# Substitutions in a helical minibinder against a DUF541 protein

The target was a DUF541 domain-containing protein from Natrialbaceae, and the sequence used may cover just one domain. The binding site ran across several β-strands, a short stretch of helix and the C-terminal tail, mixing acidic side chains with small polar and hydrophobic ones.

Target sequence: MEFAVSRDGRALVTLHEGSDTTARDEARATFVDALEALEADGPIVEWEITHVEIHELPTAPFEPYTVELAFVATVVVEADSADRAVNAGATTIDEALAAADVGTISYTSAPTASAG

Starting binder, 93 residues: EEDLEAYFRALYRIVIRRLARRAAGGGGRAGAASAAEIRIAARFAMRLLRRLEREARSKDVSPRERRRIEKKMRLMRILLRAAKQIIDEDEDQ

Every structure and outcome described here was computed, not measured.

The starting binder engaged the site through helices 1 and 3. On helix 1, F8 and Y12 lay against target E46, and R13 paired with target E48. On helix 3, L75 and I78 covered the region around target V45 and V76, while surrounding arginines and lysines formed salt bridges to target E2, E39, D41 and E46. Each mutant was built on the best design so far, called the reference, and compared with it.

## 1. I16R and L19E

Given I16R and L19E, both in helix 1, the model expected improved binding. I16 had only grazed target S6, V72 and T74, whereas R16 settled against S6 and V72 and formed a salt bridge to target D8. E19 rested on target S114, which the leucine had merely brushed.

Arginine can lay its long chain across a strand and still reach a carboxylate, making it a plausible source of the gain, though the substitutions were not separated. Both were carried forward.

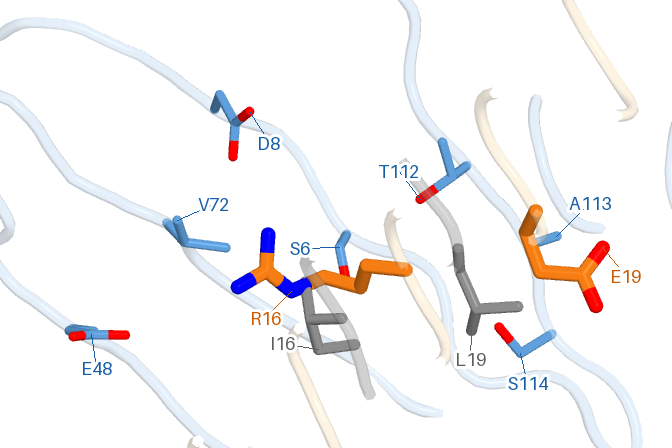
I16R and L19E near target S6, D8, V72 and S114, with old side chains in gray, new ones in orange and target residues in blue. These views use one predicted model apiece and draw its polar contacts as dashes; the text follows the consensus of the predictions, so the two can differ.

## 2. E19A and R43A

Compared with the reference, the binder carrying E19A and R43A showed a predicted gain in affinity. A19 only skimmed target T112, A113 and S114, and position 43, in helix 2, had no lasting target contact before or after. Elsewhere, binder R67 gained a salt bridge to target D41.

Removing a glutamate that faced an acidic protein may have helped, but an indirect effect of R43A could not be excluded. This mutant became the reference.

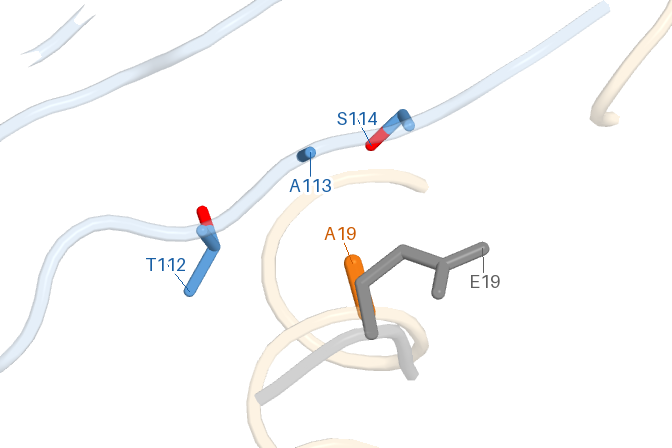
E19A beside target T112, A113 and S114.

## 3. Y12L

The prediction flagged Y12L, in helix 1, for an affinity gain. The tyrosine had touched and hydrogen-bonded to target T74, while the leucine leaned on target E46. On helix 3, L75 gained contact with target V76 and I78 with target F3.

Giving up a hydrogen bond was therefore no obstacle here, perhaps because the smaller side chain let the neighboring hydrophobic residues seat better. L12 was kept.

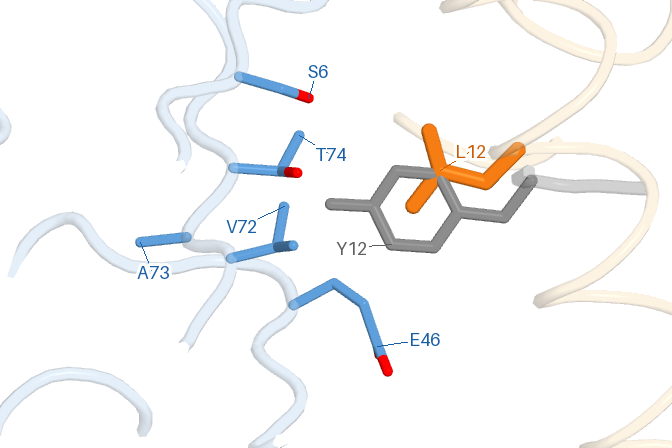
Y12L with target S6, E46, V72 and T74.

## 4. A20E

For the A20E mutant, predicted binding stayed about the same. The helix 1 alanine had hardly reached target T112. Glutamate made fuller contact but brought its negative charge near target D8, so the two effects may have canceled. The reference retained A20.

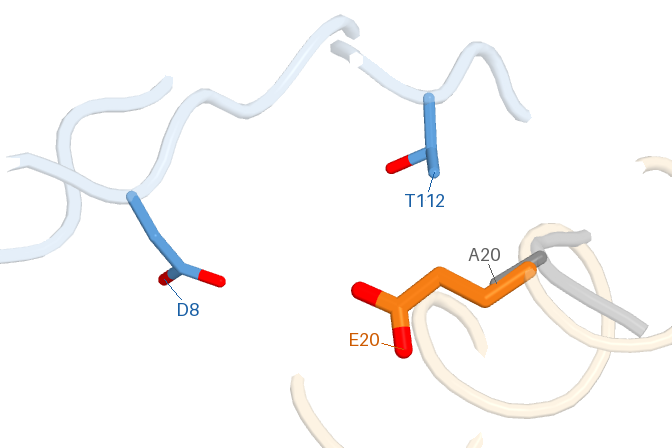
A20E next to target D8 and T112.

## 5. R68K

Given R68K, in helix 3, the model expected essentially unaltered binding. The lysine lay against target E39 and A40 but lacked the arginine's salt bridge to E39. That bridge seemed dispensable, at least while a positive side chain remained in place. The substitution was not adopted.

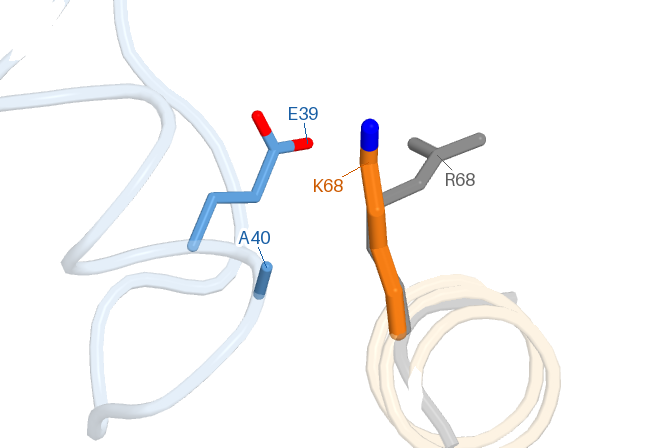
R68K alongside target E39 and A40.

## 6. A19L and R68H

Relative to the reference, the binder with A19L and R68H showed a large loss of predicted affinity. L19 pressed on target S114 where alanine had made only light contact. H68 still touched target E39, without a salt bridge.

Lysine had lost the same bridge harmlessly, so that alone was a poor explanation. Histidine is mostly neutral, however, and the missing charge, the extra bulk at position 19, or both could have been responsible. Neither substitution was kept.

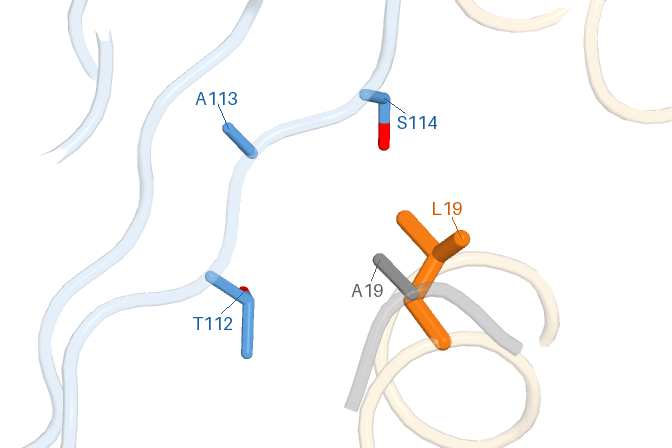
A19L facing target T112, A113 and S114.

## 7. L12Y and K72E

L12Y with K72E was flagged for a large computed affinity loss. Y12 recovered its hydrogen bond to target T74, while binder L75 lost contact with target V76. On helix 3, K72E replaced a salt bridge to target E46 with a close approach of two negative charges.

Tyrosine had already fared worse than leucine at position 12, and repulsion probably added to the cost. The reference stayed as it was.

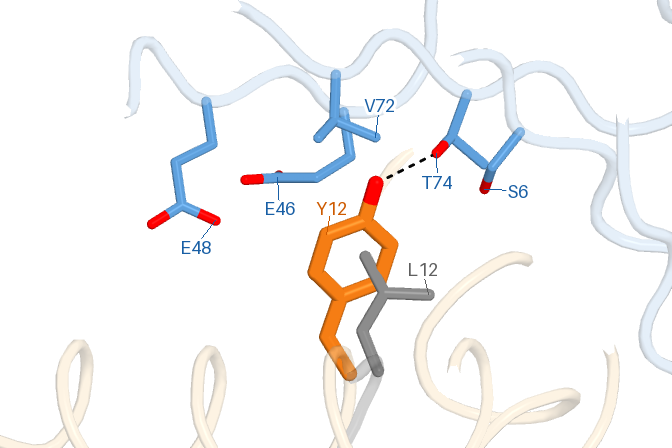
L12Y among target S6, E46, E48, V72 and T74.

## 8. K71R

For the K71R mutant, modelled binding improved. The helix 3 lysine had hydrogen-bonded to the backbone of target E39 and G42 and rested on target V45. Arginine bonded to the backbone of E39 and A40 and lay against both G42 and V45. Binder R68 also gained contact with target A40.

With charge unchanged, the benefit likely came from shape: a flat guanidinium group suits the exposed carbonyls where a target helix ends. R71 joined the reference.

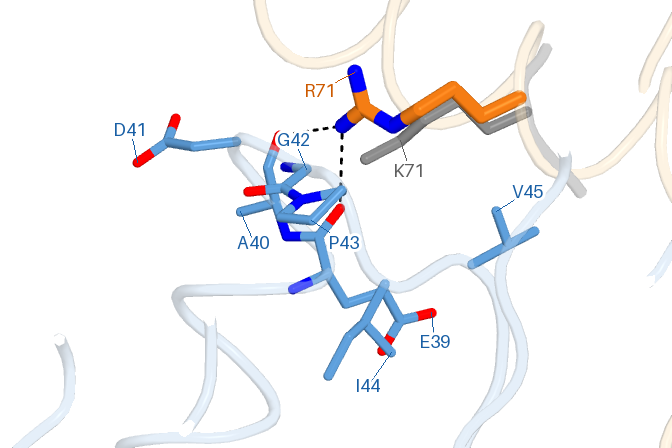
K71R beside the target stretch from E39 to V45.

## 9. E1Q and R9K

With E1Q and R9K, the model expected little change in binding. Position 1, at the binder's N-terminus, made no consistent target contact with either residue. At position 9 in helix 1, lysine only brushed target E46, as arginine had. These mild, peripheral substitutions were not carried forward.

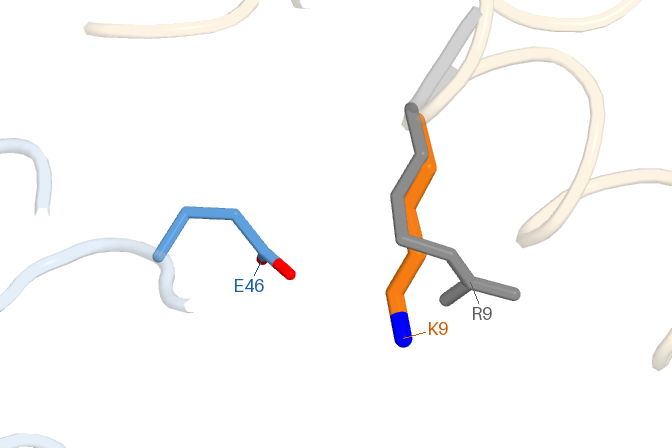
R9K near target E46.

## 10. R9Y and L75I

Against the reference, the binder carrying R9Y and L75I showed a steep drop in predicted affinity. Y9 actually added contacts, touching target E46 and E48 and hydrogen-bonding to E46 and the backbone of target W47. I75 kept target V45 and T74 but traded V76 for A4. Binder L12 and R16 lost their contacts with target E46 and V72, respectively.

A β-branched residue may have fitted poorly at position 75, or the tyrosine may have displaced helix 1. Both substitutions were dropped.

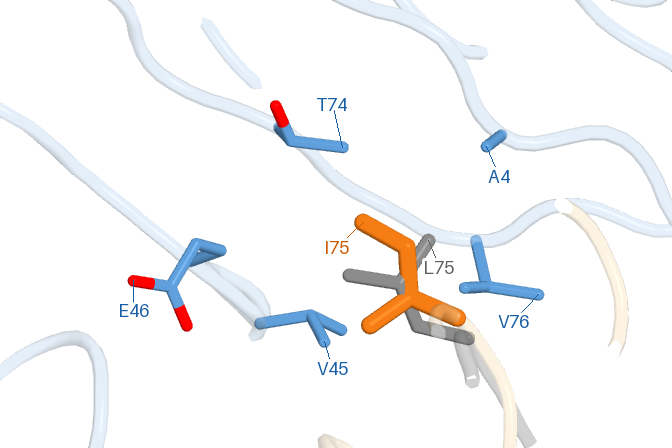
L75I with target A4, V45, E46, T74 and V76.

## 11. R16L and A19H

The prediction flagged R16L with A19H for a large affinity loss. L16 touched target S6 and T112 but gave up the salt bridge to D8 and the contact with V72. H19 lay on target S114 and hydrogen-bonded to it.

The result fitted both a useful role for R16 and a preference for a small residue at position 19, without distinguishing between them. R16 and A19 stayed.

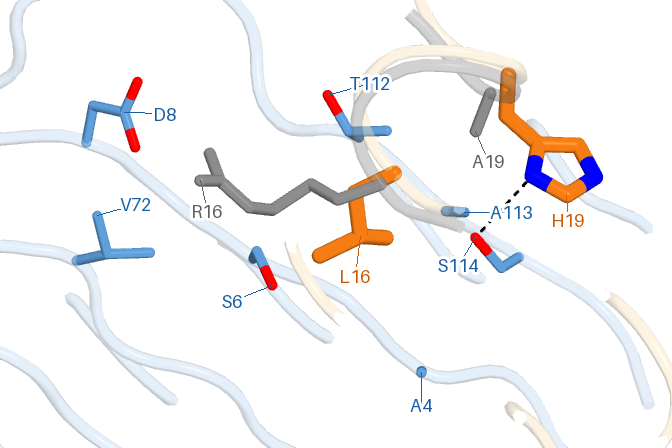
R16L and A19H opposite target S6, D8, V72, T112 and S114.

## 12. R13S and R81H

For the mutant with R13S and R81H, computed binding remained roughly level. S13, in helix 1, lost the salt bridge to target E48 and found no regular partner. H81, in helix 3, preserved the arginine's contact and backbone hydrogen bond with target G116.

The E48 bridge thus appeared to matter little, unless the histidine compensated for it. Neither substitution entered the reference.

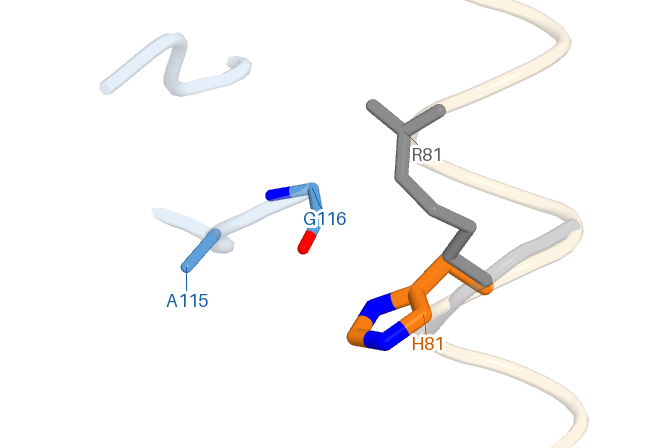
R81H by target A115 and G116.

## 13. R64M and R68N

Given R64M and R68N, both in helix 3, the model expected greatly diminished binding. M64 lost the salt bridge to target D41 and scarcely reached the surface. N68 hydrogen-bonded to the backbone of target A40 but no longer paired with E39.

Unlike R68K, this pair stripped positive charge from beside an acidic patch, a likely cause of the loss, though each position's share was unknown. Both arginines were retained.

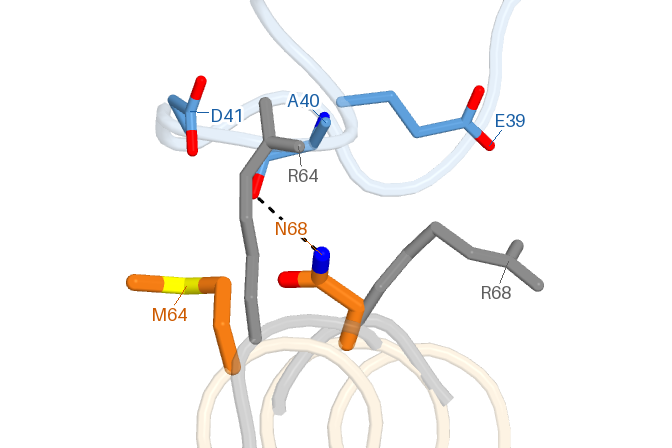
R68N and R64M near target E39, A40 and D41.

## 14. L75F and R81W

Compared with the reference, the binder with L75F and R81W showed much lower predicted affinity. F75 gained target A4 and E46 but, like isoleucine before it, lost V76. W81 stayed against target G116 without the backbone hydrogen bond.

Binder L12 and R16 again lost contact with target E46 and V72, suggesting that the aromatic bulk shifted how the binder sat. The pair was discarded.

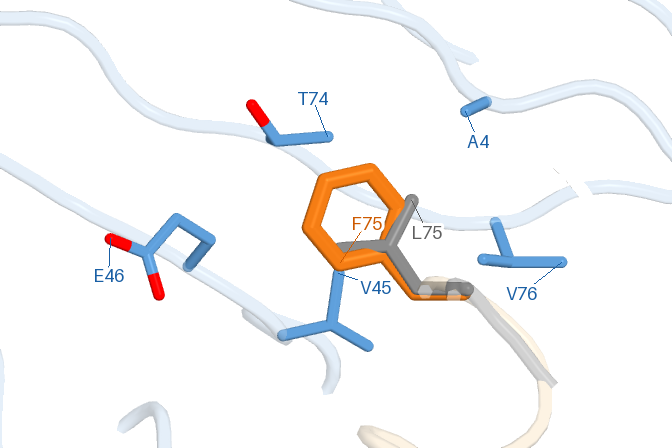
L75F amid target A4, V45, E46, T74 and V76.

## 15. R71A and R74H

R71A with R74H, both in helix 3, drew a flag for a large predicted affinity loss. A71 still touched target V45, but a methyl group could not supply the hydrogen bonds to the backbone of target E39 and A40. H74 replaced a salt bridge to target E2 with a hydrogen bond.

K71R had already shown position 71 to be sensitive, although losing the charge at 74 may also have hurt. Neither substitution was kept.

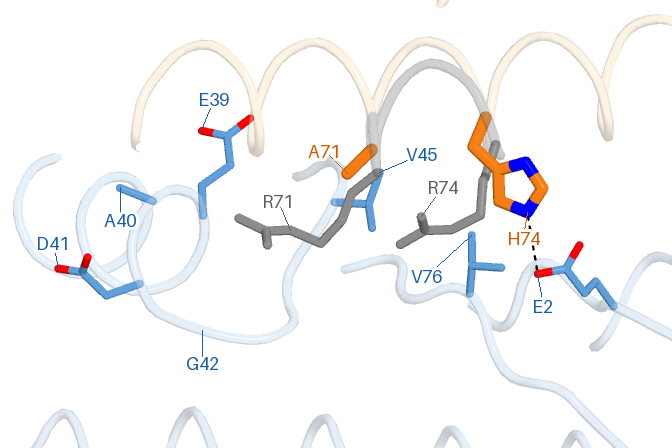
R71A and R74H with target E2, E39, A40, G42 and V45.

## 16. F8M

For the F8M mutant, binding was predicted to persist about unchanged. Methionine lay against target E46 as the helix 1 phenylalanine had, so an aromatic ring seemed unnecessary there. Nearby contacts rearranged with no clear net effect, and F8 remained.

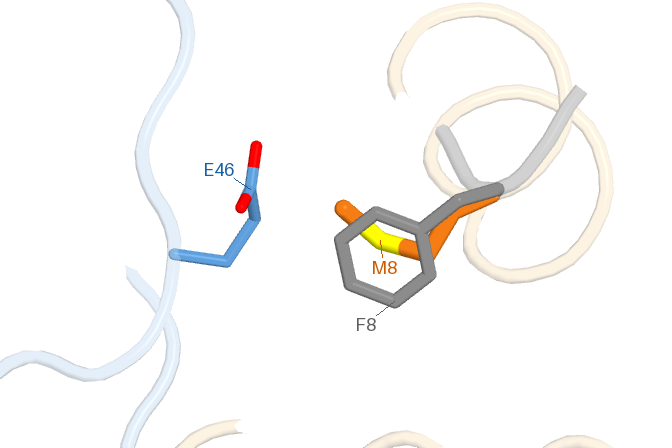
F8M next to target E46.

## The resulting design

The best design was mutant 8, which differed from the start by Y12L, I16R, L19A, R43A and K71R. It was predicted to bind far better than the starting binder, and its interface was modelled with confidence.

Final sequence: EEDLEAYFRALLRIVRRRAARRAAGGGGRAGAASAAEIRIAAAFAMRLLRRLEREARSKDVSPRERRRIERKMRLMRILLRAAKQIIDEDEDQ

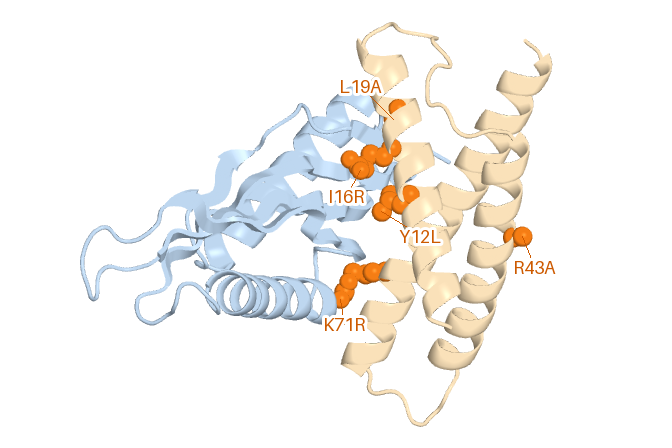
The final complex, with the target in pale blue, the binder in pale orange and side chains that differ from the start as orange spheres.

## What this target wanted from a binder

The predictions favored an aliphatic center ringed by positive charge. Binder L75 covered target V45, T74 and V76, with I78 nearby on target F3, V76 and A115, although I78 was never varied. The clearest preferences, each isolated by a single substitution, were leucine over tyrosine at position 12 and arginine over lysine at 71.

Paired substitutions gave less direct support for R16 reaching target D8, a small residue at 19, and positive side chains at 64, 68, 72 and 74 facing target D41, E39, E46 and E2. Binder positions 8, 13 and 20 looked more tolerant.

Predicted affinity fell sharply in mutants that put isoleucine or phenylalanine at 75, enlarged A19, placed glutamate at 72, or removed positive charge near target E39 and D41. Several of these gained hydrogen bonds, so the predictions favored preserving the central fit and charge pairing over simply adding contacts.